# Substitutions in a minibinder against MsrA

The target is peptide methionine sulfoxide reductase MsrA.

Target sequence: MTDQRNDKAVQTATLAGGCFWCIESALNMVKGIITAKPGYMGGQSTAPTYEEVCTGSSGHAEVVQLEFDSEVISYREILEIFFSLHNPTQLNRQGNDIGTQYRSEVFTHDALQQKIALAIIEEINQEQLFDDSIVTEVSPAVTFYCGEDYHQNYFKNNPENQYCQAVVSPKLAKFRKTFVAKLK

Starting binder sequence: DPDDERRENLQALKFAFFRHRHEIRDMPLDDAIAALEAHADLVRRQLGVSADSPGYQELVREHLDLIRAAR

Backbone model:
């Protein structure tokens, strides 16, 4: 008798919410997240580089693609974390990071993910959790292009970086306070 | 900036209560009220927010009203 429940419970999520260093760092702390990989999705280029994506004209968003254990953490919970980690009311920007590569977008891997994403967005807007309506796009996932090796685990490897200290670290500090029970 | 910290804490509370109401959505009314009140007290303490804060008290009232309306 072969036990294959681990493989069947593993699901993929792909999320764009501004600079991928912050989202990667936060989600790597969460119980049930197996991997978190910064990369690119949604544009036309088939060999995107960080430099090309940073022009804002490639059509790619910065994303983090996750593998998660659906028996430990739900897709809904992942989206709750995602919406807590960025300002989803800013069209084609995230704070001082301006450009379509910093857009808020959920790339869905099946019809159930689409239903859940649309439902949570409607709930957030109806309850006015933010001062404005959220502008998050919901699209079918397409090819994921893994980011360059130096982007993987960037905050962990470069905590003294000026952007990491000014932007990433404060977001992670707040995240730790409000998600204590979900952390590894 | 103290005003920014207060605003951020209220946003964090809004999200925490939003998440919790979803988790307890199928509870009977009396159980849901008790659960939200206990969770709200826990989260405000984690954030260092006073129970007497008008922003906190208003959020709790609003979310209890949403629980009642959903039943």
């Amino acid at each position: 008798m072969t036990d294959q429940r681990n493989d069947k419970a593993v699901q993929t999520a792909t999320l764009a919410g501004g600079c991928f260093w912050c989202i990667e760092s936060a989600l790597n702390m969460v119980k049930g997240i197996i991997t978190a990989k910064p990369g690119y999705m949604g544009g036309q280029s088939t060999a995107p580089t960080y430099e090309e994506v940073c022009t804002g004209s490639s059509g790619h968003a910065e994303v983090v693609q996750l593998e998660f254990d659906s028996e430990v953490i739900s897709y809904r919970e992942i989206l709750e974390i995602f919406f807590s980690l960025h300002n989803p009311t800013q069209l084609n920007r995230q704070g001082n990071d301006i450009g379509t590569q910093y857009r808020s977008e959920v790339f869905t891997h099946d019809a159930l993910q689409q239903k859940i994403a649309l439902a949570i967005i409607e709930e957030i807007n109806q309850e006015q959790l933010f001062d404005d309506s959220i502008v998050t796009e919901v699209s079918p996932a397409v090819t994921f292009y893994c980011g360059e090796d130096y982007h993987q685990n960037y905050f962990k490897n470069n905590p003294e970086n000026q952007y990491c200290q000014a932007v990433v670290s404060p977001k992670l500090a707040k995240f730790r306070k409000t998600f204590v029970a979900k952390l590894k | 900036d103290p005003d920014d910290e207060r605003r951020e804490n209220l946003q964090a509370l809004k999200f925490a209560f939003f998440r919790h109401r979803h988790e307890i959505r199928d509870m009977p009314l009396d159980d849901a009220i008790a659960a939200l009140e206990a969770h709200a007290d826990l989260v405000r303490r984690q954030l260092g927010v006073s129970a007497d804060s008008p922003g906190y008290q208003e959020l709790v009232r609003e979310h209890l009203d949403l629980i009642r309306a959903a039943r």

All structures here are predicted, and every effect on binding is computed from them rather than measured.

## Serine in place of Glu8, tyrosine in place of Gln11

With serine in place of Glu8 and tyrosine in place of Gln11, the binder is predicted to underperform the starting design. In its first helix, Ser8 and Asn9 gain hydrogen bonds to target Lys174, and Tyr11 gains one to target Asp131. However, Gln11's hydrogen bond to the target's Leu129 backbone and its packing against Phe130 disappear, which may outweigh the gains.

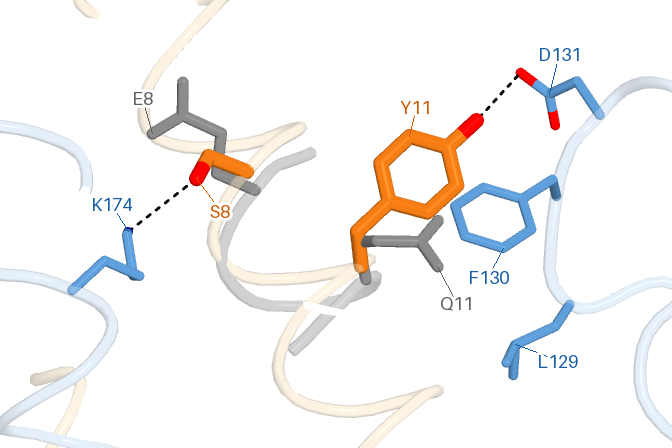
Positions 8 and 11 near target Leu129, Phe130, Asp131 and Lys174, with the old Glu and Gln gray, the new Ser and Tyr orange, and target residues blue. Throughout, dashed lines are the polar contacts of just the one model drawn; some don't hold up in repeat predictions, and the text doesn't count them.

## Valine in place of Ala12

This design carries valine in place of Ala12 and falls short of the starting design in modelled binding. Ala12 only grazes target Thr178, whereas valine packs against Lys174, Lys177 and Thr178. The added contact brings no benefit, perhaps because a branched side chain holds the two helices apart.

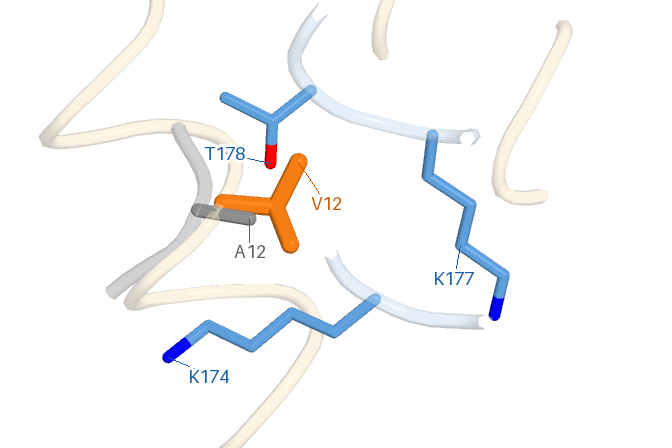
Valine in place of Ala12, beside target Lys174, Lys177 and Thr178.

## Isoleucine in place of Phe15, lysine in place of Leu66

The computed outcome for isoleucine in place of Phe15 and lysine in place of Leu66 is a gain over the starting design. Ile15 keeps the contacts with target Ser84 and Leu129 but gives up Phe83 and Phe130. In the binder's third helix, Lys66 forms a salt bridge with target Glu127, where leucine made no lasting contact. Either change could contribute, and both carry forward in the best design so far.

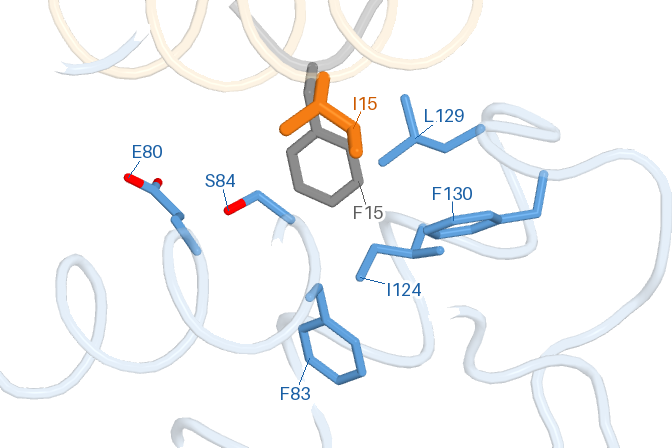
Isoleucine in place of Phe15, among target Phe83, Ser84, Leu129 and Phe130.

## Glutamine in place of Ala12, glutamate in place of Arg19

With glutamine in place of Ala12 and glutamate in place of Arg19, the predicted hold on the target is looser than that of the best design so far. Gln12 packs against target Lys174 and hydrogen-bonds to Thr178. Glu19, further along the first helix, trades arginine's salt bridge with target Glu80 for one with Lys182, but puts negative charge near Glu77 and Glu80. Repulsion there or bulk at position 12 could be responsible.

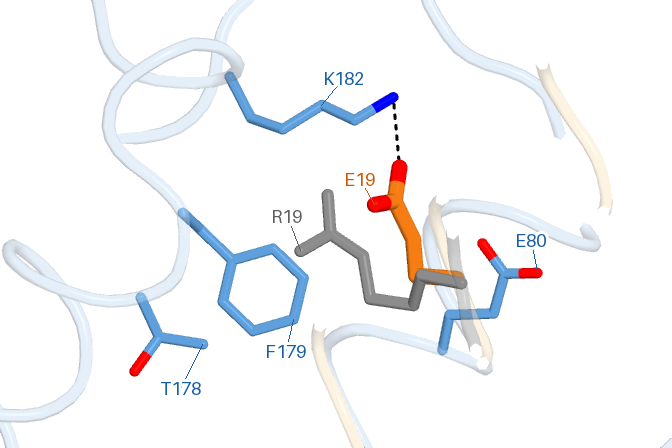
Glutamate in place of Arg19, near target Glu80, Phe179 and Lys182.

## Threonine in place of Ile15, serine in place of Ala38

The binder with threonine in place of Ile15 and serine in place of Ala38 shows a predicted gain in affinity over the best design so far. Thr15 packs against target Ser84 and Leu129 as isoleucine did, while position 38, in the second helix, makes no lasting target contact either way.

Binder Ala12 now packs against target Lys174. Binder Arg19 leaves the target's Glu80 salt bridge and the like charge of Lys182, and hydrogen-bonds to Ser84 and the Thr178 backbone. A smaller residue 15 may let the helix settle differently, though its effect is not isolated. Both substitutions are kept.

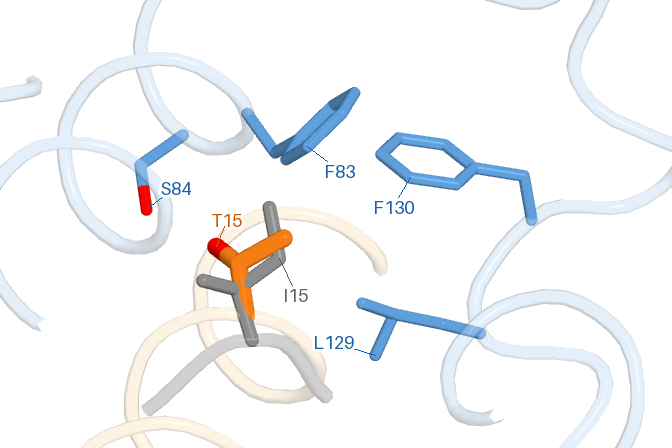
Threonine in place of Ile15, near target Phe83, Ser84, Leu129 and Phe130.

## Isoleucine in place of Gln11, tyrosine in place of Thr15

The modelled effect of isoleucine in place of Gln11 and tyrosine in place of Thr15 is strongly negative, and the best design so far stands. The binder cannot be placed reliably, so its new contacts are unknown. Isoleucine's side chain cannot replace the hydrogen bond to the target's Leu129 backbone, and tyrosine may crowd the space beside Ser84.

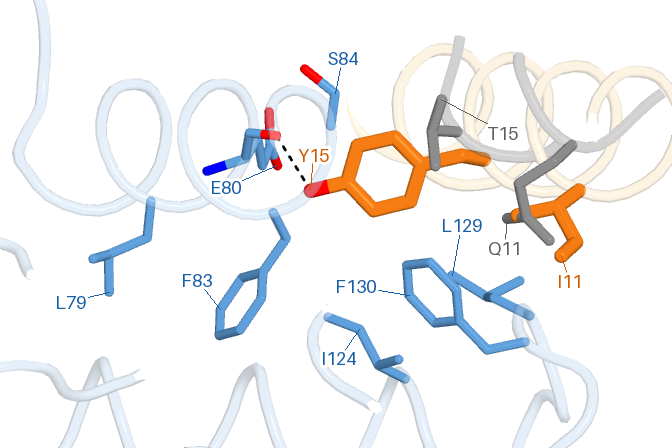
Isoleucine in place of Gln11 and tyrosine in place of Thr15, with target Phe83, Ser84, Leu129 and Phe130.

## Leucine in place of Arg21 and of Lys66

With leucine in place of both Arg21 and Lys66, predicted binding falls far below the best design so far. The original residues reach target Glu127 from the binder's first and third helices, each forming a salt bridge. Neither leucine keeps a target contact, and leaving that glutamate without its positive partners probably explains the drop.

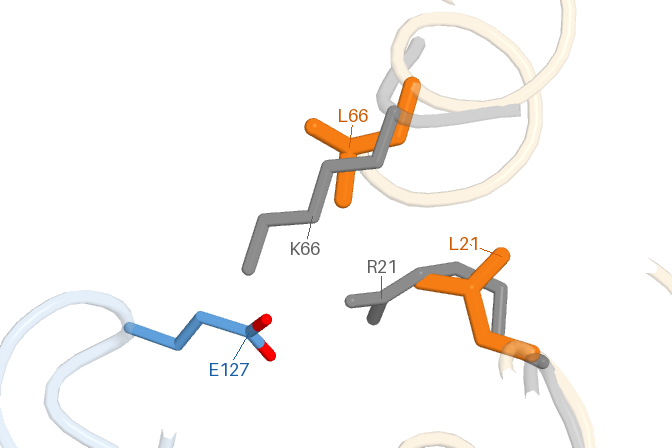
Leucines in place of Arg21 and Lys66, near target Glu127.

## Arginine in place of Lys14

This binder, carrying arginine in place of Lys14, is expected to bind less well than the best design so far. Lysine only brushes target Leu129 and Asp131 from the first helix, while arginine forms a salt bridge with Asp131. Binder Val43 loses contact with target Thr178, but the contacts offer no clear explanation for the result.

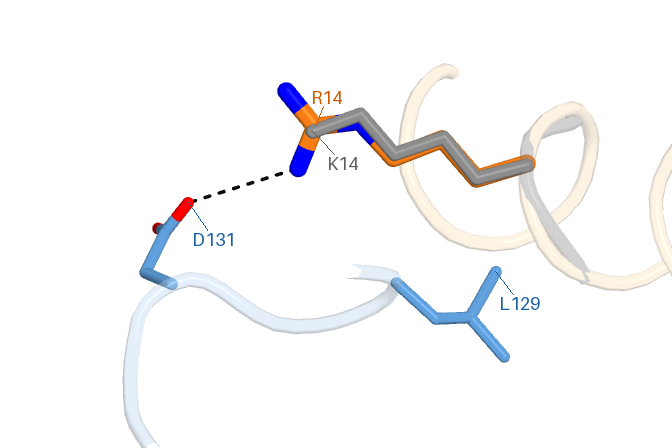
Arginine in place of Lys14, beside target Leu129 and Asp131.

## Arginine in place of Glu8, phenylalanine in place of Asn9

The computed outcome for arginine in place of Glu8 and phenylalanine in place of Asn9 is a large loss against the best design so far. No trustworthy binding arrangement emerges. Before the change, Glu8 forms a salt bridge with target Lys174 and Asn9 hydrogen-bonds to it. Arginine would likely repel that lysine, and phenylalanine cannot replace the hydrogen bond.

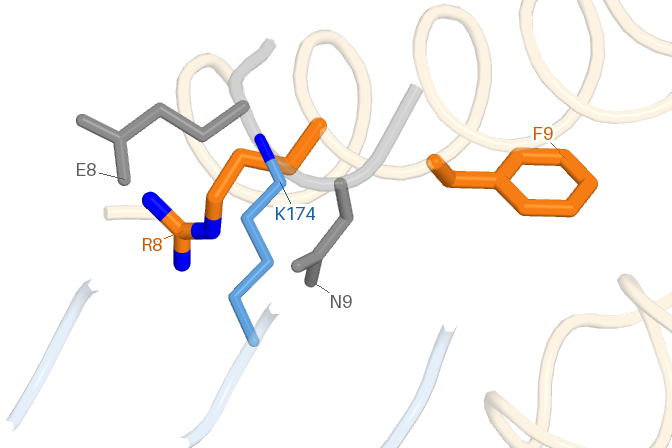
Arginine in place of Glu8 and phenylalanine in place of Asn9, near target Lys174.

## Histidine in place of Gln11

Judged against the best design so far, the predicted hold with histidine in place of Gln11 is far looser. Histidine keeps both the hydrogen bond to the target's Leu129 backbone and the packing on Phe130. Yet binder Ala12 loses target Lys174, and binder Thr15 loses Ser84 and Leu129. The rigid ring may preserve its own contacts only by displacing the neighboring stretch of helix.

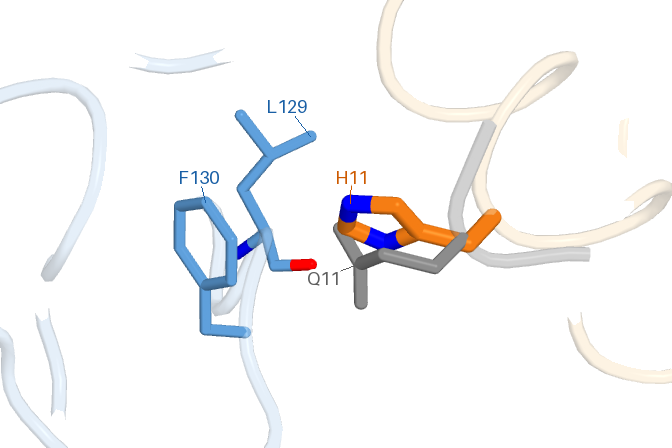
Histidine in place of Gln11, beside target Leu129 and Phe130.

## Methionine in place of Lys66

Compared with the best design so far, the binder with methionine in place of Lys66 shows a loss of predicted affinity. Methionine is similarly long but uncharged, and the salt bridge to target Glu127 disappears, as does binder Val43's contact with target Thr178. This suggests that lysine's charge contributed to the earlier gain when it arrived with Ile15.

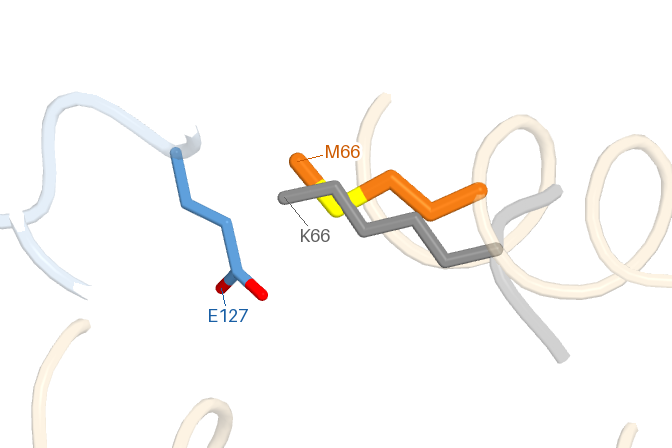
Methionine in place of Lys66, near target Glu127.

## Phenylalanine in place of Arg21

The modelled effect of phenylalanine in place of Arg21 is negative relative to the best design so far. The ring makes no lasting target contact, and a new hydrogen bond from binder Arg19 to target Thr178 apparently does not make up for the lost Glu127 salt bridge. Removing the charge at either 21 or 66 costs less than the double leucine substitution, suggesting that each contributes.

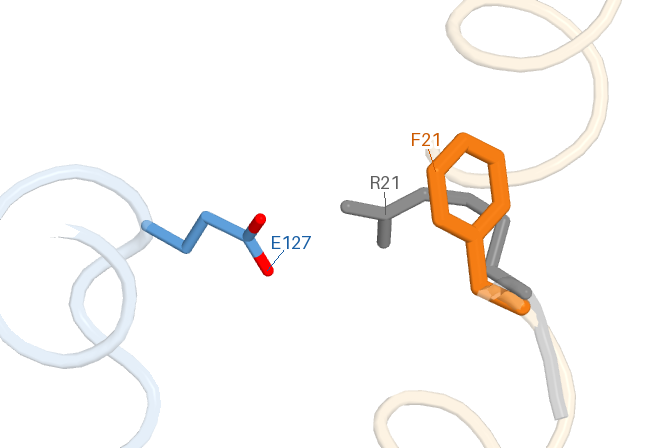
Phenylalanine in place of Arg21, near target Glu127.

## Histidine in place of Arg19, methionine in place of Gln46

With histidine in place of Arg19 and methionine in place of Gln46, predicted binding trails the best design so far. Met46, in the second helix, packs against target Lys177 as glutamine did. His19 keeps target Glu80 but loses Phe179 and the hydrogen bonds to Ser84 and Thr178, while binder Phe18 loses target Ile120. The histidine ring may fit poorly, but the two substitutions cannot be separated.

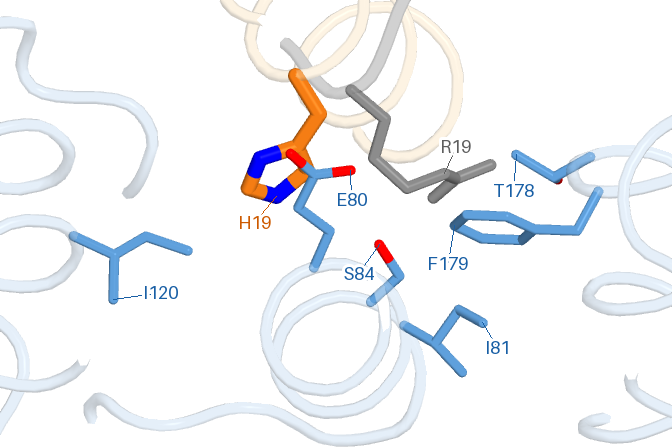
Histidine in place of Arg19, among target Glu80, Ser84, Thr178 and Phe179.

## Valine in place of Gln11 and of Ala12

This design, with valine in place of both Gln11 and Ala12, is predicted to bind far less well than the best design so far. Its position on the target is too uncertain to assign contacts. Val11 lacks the amide that bonded to the target's Leu129 backbone, and Val12, already unfavorable alone, adds bulk where alanine rested against target Lys174.

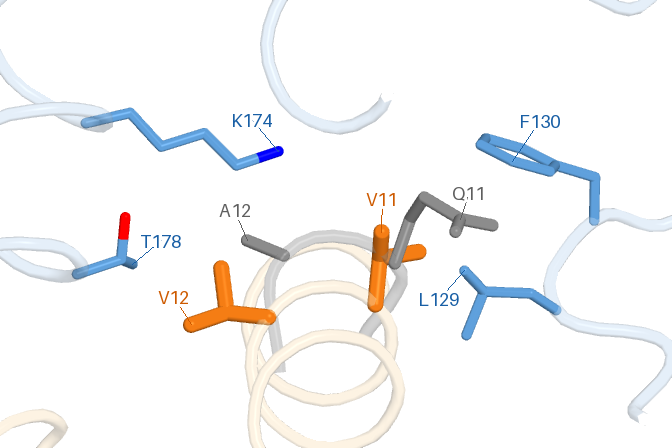
Valines in place of Gln11 and Ala12, with target Leu129, Phe130, Lys174 and Thr178.

## Tyrosine in place of Ala12

For tyrosine in place of Ala12, the computed outcome is a loss against the best design so far. Tyrosine keeps alanine's contact with target Lys174 and adds Thr178, which binder Val43 no longer touches. As with valine, extra packing does not help, suggesting that this spot suits a small side chain.

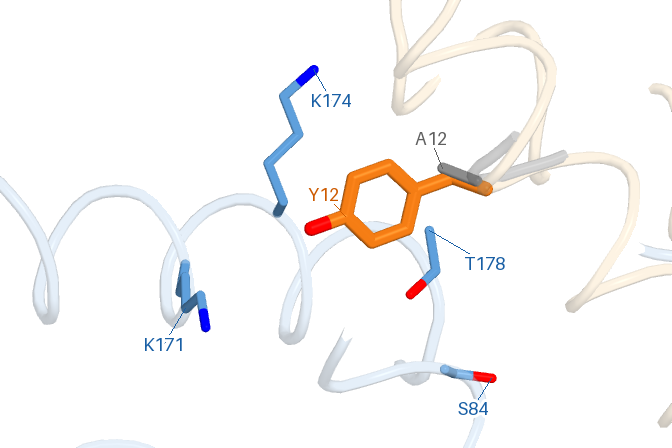
Tyrosine in place of Ala12, near target Ser84, Lys171, Lys174 and Thr178.

## Isoleucine in place of Gln11, tryptophan in place of Thr15

With isoleucine in place of Gln11 and tryptophan in place of Thr15, the modelled hold is far looser than that of the best design so far. Trp15 extends threonine's contacts to target Glu80, Phe83, Ile124 and Phe130, but Ile11 loses touch with the target. Binder Asn9 and Ala12 lose target Lys174, and binder Arg19 loses its bond to Ser84. Tryptophan may wedge the helix away, though the missing glutamine could suffice to explain the drop.

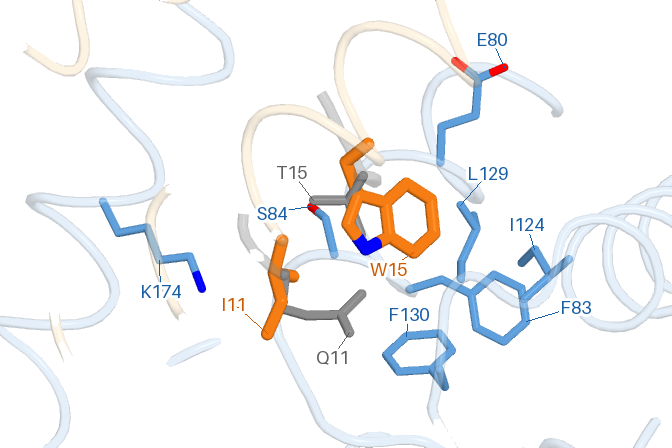
Isoleucine in place of Gln11 and tryptophan in place of Thr15, with target Phe83, Ser84, Leu129 and Phe130.

## Alanine in place of Arg19

The binder with alanine in place of Arg19 shows a large gain in predicted affinity over the best design so far, and the substitution is kept. Alanine still packs against target Glu80 but gives up Phe179 and the hydrogen bonds to Ser84 and Thr178. Binder Phe18 now reaches target Glu80, and binder Ala12 gains target Thr178 as binder Val43 and Leu47 lose it. Removing a long side chain may let the first helix sit closer, an opportunity that glutamate and histidine would not offer to the same degree.

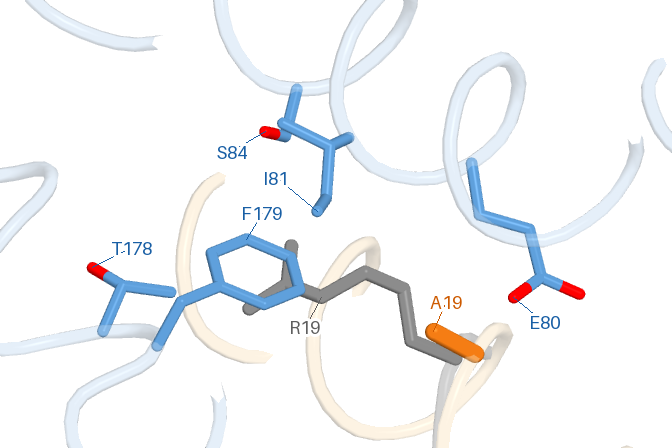
Alanine in place of Arg19, among target Glu80, Ser84, Thr178 and Phe179.

## The final design

The best design overall carries Thr15, Ala19, Ser38 and Lys66. It is predicted to bind far better than the starting design, with a confidently modelled interface.

Final binder sequence: DPDDERRENLQALKTAFFAHRHEIRDMPLDDAIAALESHADLVRRQLGVSADSPGYQELVREHLDKIRAAR

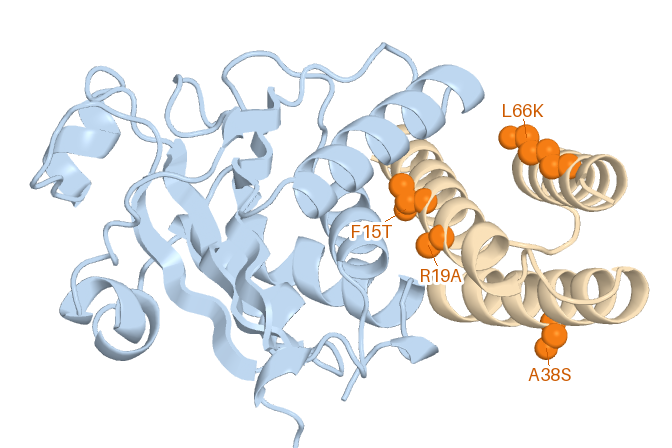
The final complex, with the target pale blue, the binder pale orange and side chains that differ from the start as orange spheres.

## What this target wants from a binder

The predictions favor a first helix with small side chains facing the target: alanine at 12 against Lys174 and Thr178, alanine at 19 against Glu80, and threonine at 15 against Ser84 and Leu129, though position 15 is never changed alone. Binder Phe18, never substituted, supplies broad packing across target Ile120, Glu123, Ile124 and Leu129. The second helix adds contacts from Leu42 to target Val180 and from Gln46 and Leu47 to target Lys177.

Around these, the predictions favor specific polar partners: glutamine at 11 for the target's Leu129 backbone and Phe130, positive charges at 21 and 66 for target Glu127 and, less certainly, Glu8 and Asn9 for target Lys174. They argue against replacing Gln11, removing either charge near Glu127, or adding bulk at 12, 15 or 19. Extra packing or a new salt bridge does not by itself improve predicted binding, and the fit of the whole helix appears to matter more.